# Substitutions in a minibinder against a PD-(D/E)XK endonuclease-like protein

The target was a PD-(D/E)XK endonuclease-like domain-containing protein from unclassified Leptolyngbyaceae.

Target sequence: MARIYTDPQTGRELPSVTTILDATMSGESRAKLGMHYANNANAFMQNAESQRRGNQVDAWAKAFLLGQDLPVVDHQFNPWKRQLQPLLEFITGSTRAIFCDRIVYDRTRGYAGTLDFVAAIEGQLTVFDIKTKTRIWQPAIADALLQVTAYKEAMETEGYVVGAIAVVVVTDRQQQVFRVDDPSELAALSQAWAMRLQQYGVGGDGDEFVDDDPTLSFSYE

Starting binder sequence: MRIEDLDEDQVELLVLFLRAKGLYEYARAVRRSYERGERGEVRFEDGSVYLDGKYVFALRILRIR

Predicted complex (target, then binder):
């Protein structure tokens, strides 16, 4: 979903993290999405159902974390709530410092976003994102890892020390928390996010080198 | 699954993680498999990554029982 944030300090309009990620999606991934909708008559309804599930489970999880009155969730989504609840109980039993739905800004690099939640785990401030799925397929978390990296780095411009990120994947039968706290892995994610930011700023039509993708021109080998 | 079945953004991130771990020969092999369709397989299991059947690294999984 495209969203524009107005920075309250400067009045500047900033693109969202998800706007940047959508705009810099590879042509292969965009083509696969197009094929999915072309080949599956139910794809819009399945996507709408997945979005409704995510919205309701996310809102419920955040109310749980904050100790607020729990919103009503469609009973068909109760399995996702059930799989997620032990993590939420672990977090609320482990820390008092929890923020949900915090708007973060990176004014230097020109983006903003709303993170799902932040909590301290094992003494490290950690940015979490929750993804409700029908199965756990690890390669699919790549964009989510970049999303939470962007939020982490925006928080760091505000003076926070953020030691980790995590992507929570929850299905009707299980949940896994993919956690990144290794400095070399965090640096790789930071670099990947920086590459998407660079690609967004160029707009794709400013690169005259037809044989090289701008994201492949980085000197890593 | 074959490395060429990943999308470009997934391959890019995989290569960056391999390089971050000092696994430069694996990173080059992944890039070649993707770009040229050369033989190369990847498997993801509970955070772990295997290339051509060999474990190479893992993301940490926080387990709640």
């Amino acid at each position: 979903m495209a969203r524009i944030y107005t920075d309250p300090q400067t009045g500047r309009e900033l693109p969202s993290v998800t706007t940047i990620l959508d705009a810099t999606m590879s042509g292969e991934s965009r083509a696969k999405l197009g094929m999915h909708y072309a080949n599956n008559a139910n794809a819009f309804m399945q996507n709408a159902e997945s979005q409704r599930r995510g919205n309701q489970v996310d809102a419920w999880a955040k109310a749980f974390l904050l100790g607020q009155d729990l919103p009503v969730v469609d009973h068909q989504f109760n399995p996702w709530k059930r799989q997620l609840q032990p993590l939420l109980e672990f977090i609320t039993g482990s820390t008092r410092a929890i923020f949900c739905d915090r708007i973060v800004y990176d004014r230097t690099r020109g983006y903003a976003g709303t993170l799902d939640f932040v909590a301290a785990i094992e003494g490290q401030l950690t940015v979490f994102d929750i993804k409700t799925k029908t199965r756990i397929w690890q390669p699919a978390i790549a964009d989510a890892l970049l999303q939470v990296t962007a939020y982490k780095e925006a928080m760091e411009t505000e003076g926070y020390v953020v030691g980790a990120i995590a992507v929570v994947v929850v299905t009707d039968r299980q949940q896994q928390v993919f956690r990144v706290d290794d400095p070399s892995e965090l640096a790789a994610l930071s670099q990947a996010w920086a590459m998407r930011l660079q690609q967004y700023g160029v707009g794709g039509d400013g690169d005259e080198f037809v044989d090289d993708d701008p994201t492949l021109s980085f000197s890593y080998e | 699954m074959r490395i060429e079945d990943l999308d470009e953004d997934q391959v890019e991130l995989l290569v960056l993680f391999l390089r971050a771990k000092g696994l430069y020969e694996y990173a080059r092999a992944v890039r070649r498999s993707y770009e040229r369709g050369e033989r190369g397989e990847v498997r993801f299991e509970d955070g772990s990554v295997y290339l051509d059947g060999k474990y190479v690294f893992a993301l940490r999984i926080l387990r709640i029982r």

All structures and binding effects described here were predicted by computation, not measured.

## Binder position 10 and the target's Pro139

The first mutant, p.Gln10Asn, showed a large decrease in predicted affinity. In the parent (the starting design), Gln10 on the first helix lay against target Pro139 and hydrogen-bonded to its backbone. The mutant could not be placed reliably on the target. Asparagine keeps the amide but is one carbon shorter, suggesting that reach mattered.

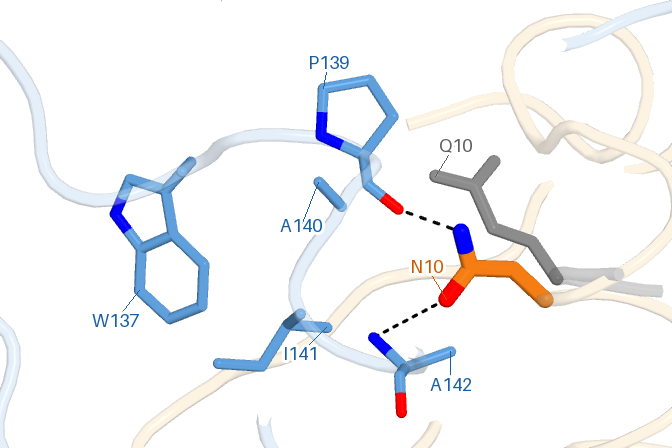
The p.Gln10Asn site near target Trp137, Pro139 and Ala142, with the old side chain gray, the new one orange and target residues blue. These views use one predicted model apiece and draw its polar contacts as dashes; the discussion ignores those that don't recur across predictions.

Combining p.Gln10Glu with p.Gly37Lys was strongly disfavored by the calculation. No dependable complex emerged. Glutamate matches glutamine in length but cannot donate a hydrogen bond to a backbone carbonyl, a possible cause. Binder Gly37, in a loop, had made no consistent target contact, although its share in the result was not separated.

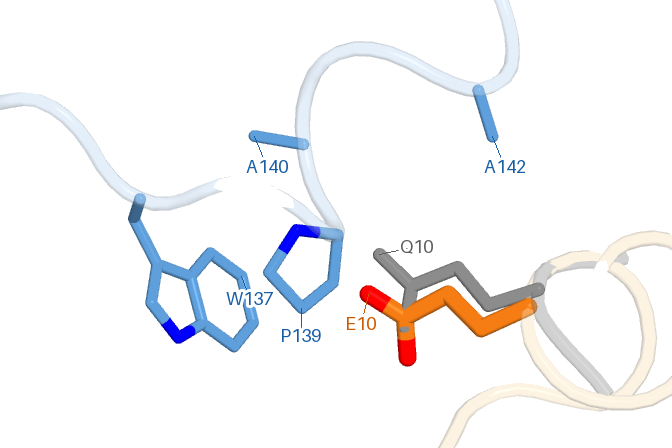
The p.Gln10Glu substitution, overlaid on the parent's pose, with target Trp137, Pro139 and Ala142.

A mutant carrying p.Glu8Asp, p.Gln10Glu and p.Ser48Ala came out far behind in the prediction. Its position on the target was likewise uncertain. Binder Glu8 had rested on target Ser26, while Ser48, in the second strand, had only grazed target Gln138. The recurring glutamate at position 10 was a plausible culprit, and the starting design remained the parent.

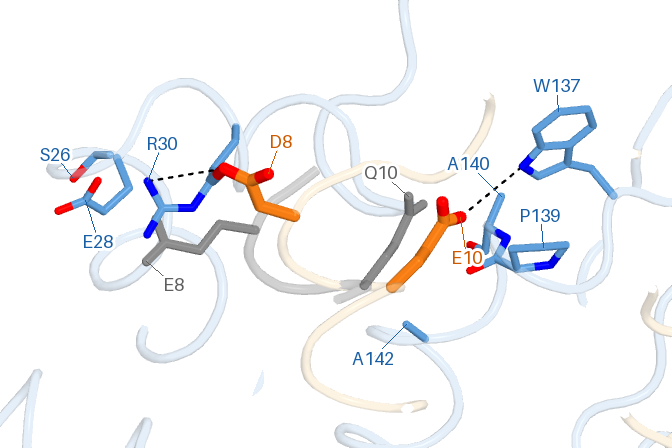
The p.Gln10Glu and p.Glu8Asp sites with target Ser26, Glu28, Trp137 and Pro139.

## The first helix and the C-terminal segment

With p.Leu16Ile and p.Leu62Ile, predicted binding was greatly reduced. Binder Leu16 had lain against target Ala192, and Ile16 also reached Ala188 and Leu189. Binder Leu62 had packed against target Val177 and paired with its backbone, whereas Ile62 met Arg179 instead. The binder shifted, gaining contacts through Asp9 but losing those from Met1 to target Trp137 and Leu6 to target Pro139. Loss of the backbone pairing may have outweighed the gains.

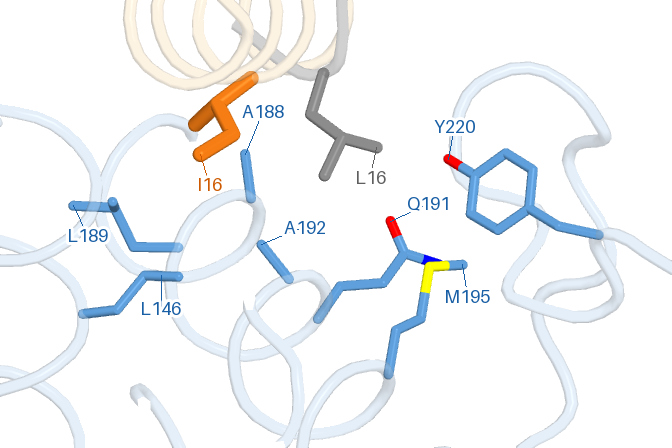
The p.Leu16Ile site with target Ala188, Leu189 and Ala192.

Predicted affinity increased with p.Glu12Gln, p.Leu13Val and p.Phe17Met, and this mutant became the parent. All three lay on the first helix. Gln12 settled against target Met195, which the glutamate had scarcely reached. Val13 kept target Ala142 but gave up Leu189, and Met17 kept target Glu185 but gave up Ala188 and Leu189. Less bulk and one less charge may have let the helix sit more comfortably, but no single substitution could be credited.

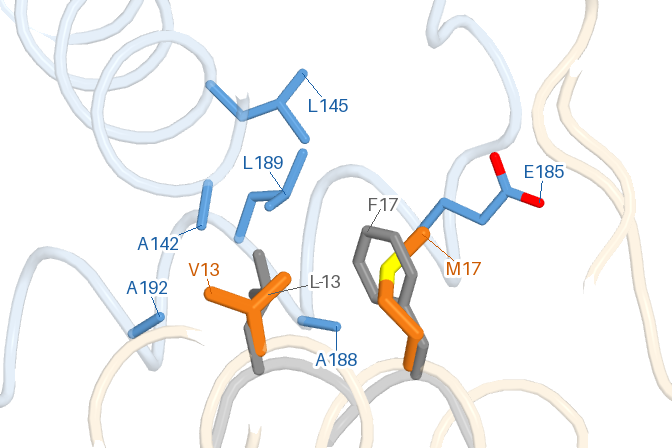
The p.Phe17Met and p.Leu13Val sites with target Ala142, Glu185, Ala188 and Leu189.

## Contacts around the target's Ser26 and Pro139

The calculation strongly disfavored p.Asp9Glu together with p.Phe44Val. Binder Asp9 had hydrogen-bonded to target Ser29 and the Ser26 backbone and formed a salt bridge with Arg196, while lying near the like-charged Asp143. Binder Phe44, in the first strand, had covered target Gln138 and Pro139. No reliable binding mode was found, so either the longer acid or the missing ring could have been responsible.

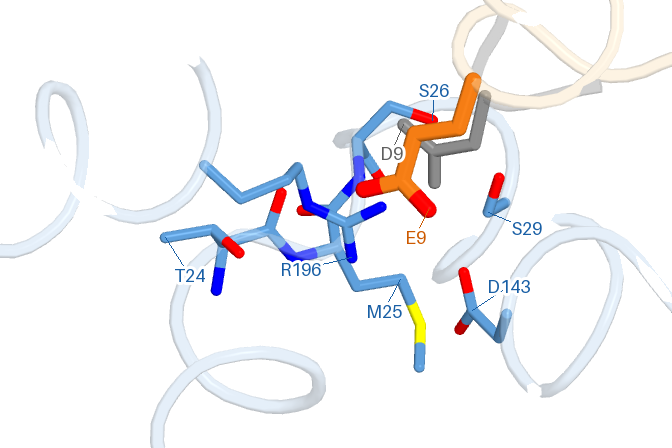
The p.Asp9Glu substitution, overlaid on the parent's pose, with target Ser26, Ser29, Asp143 and Arg196.

For p.Leu6Val, p.Leu16Ile and p.Tyr34Phe together, predicted affinity decreased sharply. The binder's placement was unresolved. In the parent, Leu6 had touched target Pro139 and made a backbone hydrogen bond to Lys32, and Leu16 had met target Gln191 and Ala192. Tyr34, on the second helix, had hydrogen-bonded to target Glu28, which phenylalanine cannot do. Isoleucine at position 16, less suited to helices than leucine, may also have contributed.

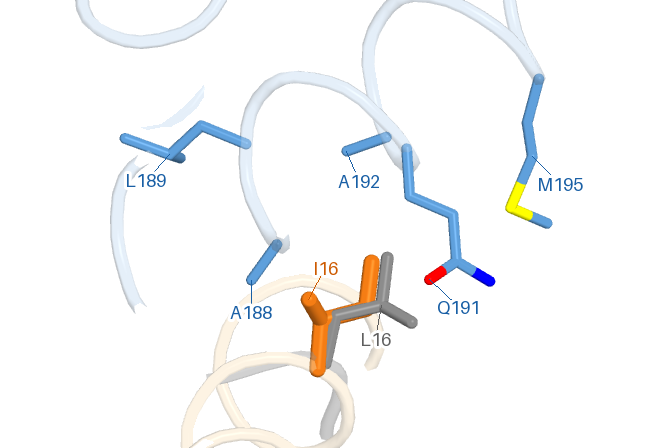
The p.Leu16Ile substitution, overlaid on the parent's pose, with target Ala188, Gln191 and Ala192.

## The C-terminal segment and the target's Phe178 and Phe90

The pair p.Leu59Ile and p.Ile64Val came out ahead in the prediction and was carried forward. Binder Leu59 had only brushed several target residues, whereas Ile59 packed against Phe178 on a target strand. Val64 retained the isoleucine's contacts with the hydrophobic patch of target Pro86, Leu87 and Phe90. Firmer packing at position 59 was a likely explanation, although neither substitution was tested alone.

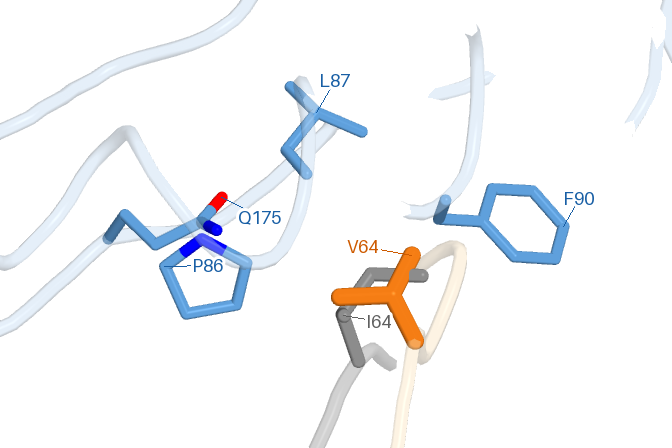
The p.Ile64Val site with target Pro86, Leu87 and Phe90.

## The first helix and neighboring loops

Predicted binding was much reduced by p.Met1Ile, p.Gln10Tyr and p.Leu16Asn. Ile1 preserved the contact with target Trp137. Binder Gln10, which in this parent lay against target Trp137 and Pro139, gave way to a tyrosine on Pro139 and Ala142. Asn16 left target Gln191 and Ala192 to touch Ala188 and hydrogen-bond to its backbone. Binder Phe44 gained target Trp137, but Val13 lost target Ala142 and Asp7 no longer rested on target Ser29. The bulky tyrosine may have disturbed the helix's seating.

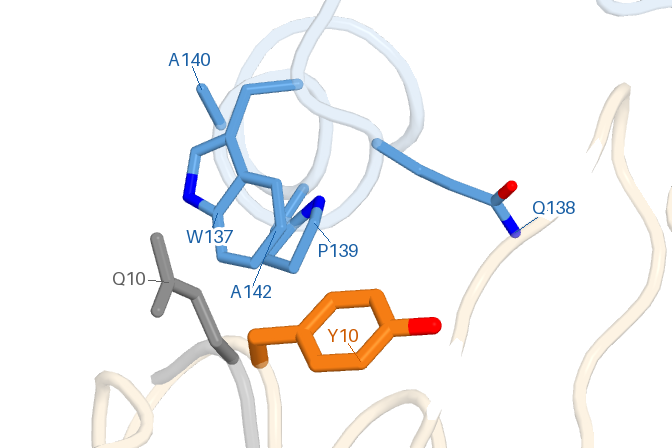
The p.Gln10Tyr site with target Trp137, Pro139 and Ala142.

The substitutions p.Asp9Ile and p.Ala58Ser improved predicted binding, giving a new parent. Ile9 exchanged the aspartate's hydrogen bonds and salt bridge for packing against target Leu21, Met25, Ala142 and Leu146. Nearby, binder Gln10 gained target Ala142 and Gln12 gained target Ala192, while Leu6 and Asp7 lost their holds on target Pro139 and Ser29, respectively. Binder position 58, in the third strand, only skimmed target Glu185 before and after. The benefit therefore probably came from filling a nonpolar site and removing an acid beside target Asp143.

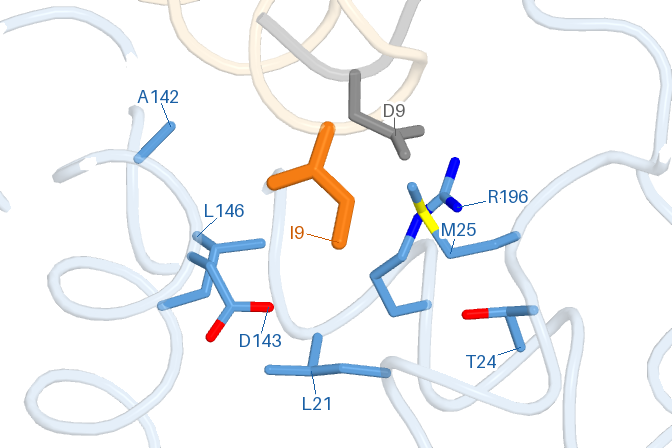
The p.Asp9Ile site with target Leu21, Met25, Ala142, Asp143 and Leu146.

On its own, p.Gly37Lys left predicted binding essentially unchanged and was not retained. The lysine formed a salt bridge with target Glu28 where glycine had offered no steady contact, but binder Ile9 lost target Met25. Salt bridges at a surface often gain little over hydration. This tolerance, albeit in a later parent, pointed to p.Gln10Glu as the problem in the earlier pairing.

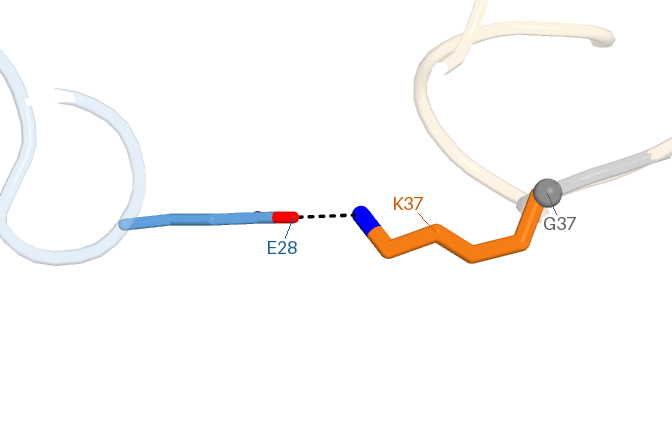
The p.Gly37Lys site with target Glu28.

The mutant with p.Asp7His and p.Gln12Val fell far behind its parent in the prediction. It gave no trustworthy docked arrangement. Binder Asp7 had touched target Met25, and Gln12 had lain on target Ala192 while hydrogen-bonding to Arg196. Valine's side chain cannot supply that bond, although the histidine could also have been at fault.

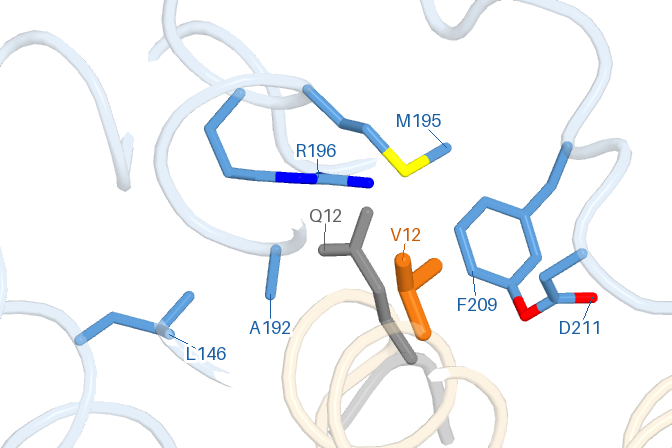
The p.Gln12Val substitution, overlaid on the parent's pose, with target Ala192, Met195 and Arg196.

The single substitution p.Leu16Ala was favored by the calculation and joined the parent. Leucine had rested on target Gln191 and Ala192, whereas alanine sat against Ala188. Binder Gln12 gained a hydrogen bond to the target Ala192 backbone, and Ala20 gained target Glu185. Binder Ile9 traded target Met25 and Leu146 for Asp143. A small residue with high helix propensity may have let the two helices nestle closer, consistent with the poor predictions for mutants containing Ile16 or Asn16.

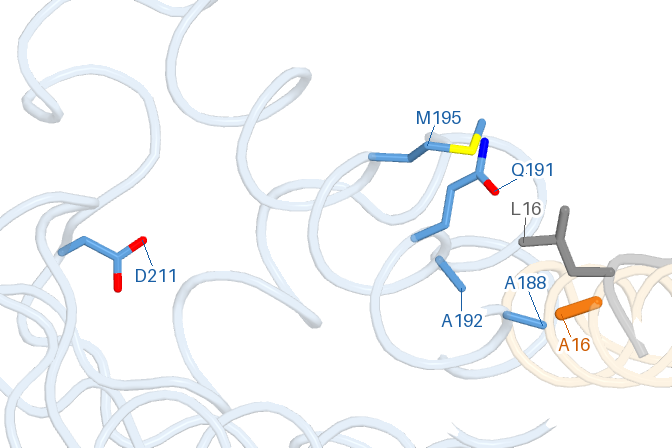
The p.Leu16Ala site with target Ala188, Gln191 and Ala192.

## The first strand and its adjoining loop

A large drop in predicted affinity followed p.Phe44Arg. The phenylalanine had covered target Gln138 and Pro139, and without it the complex could not be modelled with confidence. Aromatic rings stack well on proline, and a flexible, charged arginine presumably made a poor replacement. The earlier mutant containing Val44 fitted the same reading.

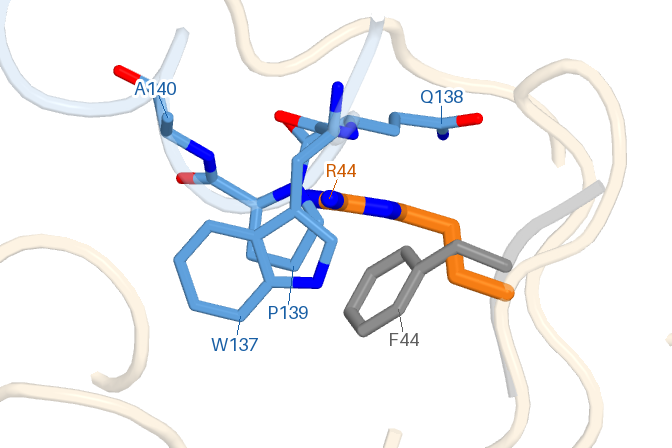
The p.Phe44Arg substitution, overlaid on the parent's pose, with target Trp137, Gln138 and Pro139.

Predicted binding was about the same with p.Asp46Gly, and the parent was kept. Binder Asp46 had hydrogen-bonded to target Gln176, whereas glycine made only glancing contact with Gln138 and Gln176. Binder Glu8 also lost a hydrogen bond to target Ser26. These bonds apparently contributed little.

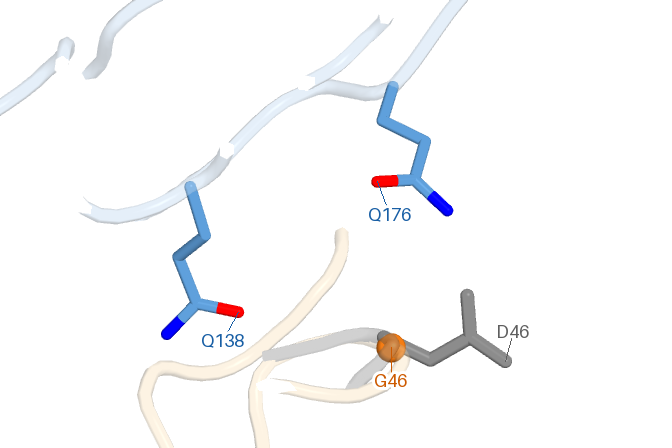
The p.Asp46Gly site with target Gln138 and Gln176.

## The resulting interface

The best design carried p.Asp9Ile, p.Glu12Gln, p.Leu13Val, p.Leu16Ala, p.Phe17Met, p.Ala58Ser, p.Leu59Ile and p.Ile64Val. Its interface was modelled with confidence, and its predicted binding was far better than that of the starting design.

Final binder sequence: MRIEDLDEIQVQVLVAMLRAKGLYEYARAVRRSYERGERGEVRFEDGSVYLDGKYVFSIRILRVR

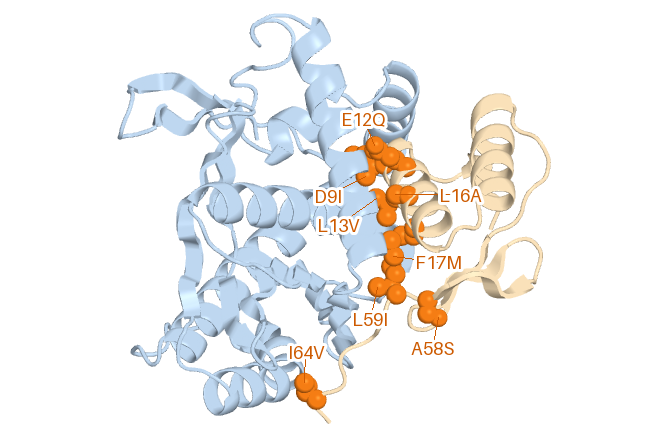
The final complex, with the target pale blue, the binder pale orange and side chains that differ from the start as orange spheres.

The predictions favored a first helix with a compact, largely nonpolar face: Ile9 against target Leu21 and Ala142, Val13 against Ala142, Leu146 and Leu189, Ala16 against Ala188, and Met17 against Glu185 and Leu189. Glutamine suited binder position 12, bonding to target Ala192 and Arg196. Around target Pro139, the calculation preferred binder Gln10 and the aromatic Phe44.

At the C-terminus, the favored design paired the backbones of binder Arg60 and Leu62 with target Arg179 and Val177. It placed hydrophobic Ile59 and Ile61 on target Phe178, and Val64 on the patch around target Phe90.

The predictions argued most directly against shortening Gln10 or putting arginine at position 44. Evidence against an acid or tyrosine at binder position 10, an acid at 9, valine at 12, isoleucine or asparagine at 16 and isoleucine at 62 came only from combined substitutions. Polar contacts from binder loop positions 37 and 46 made little predicted difference.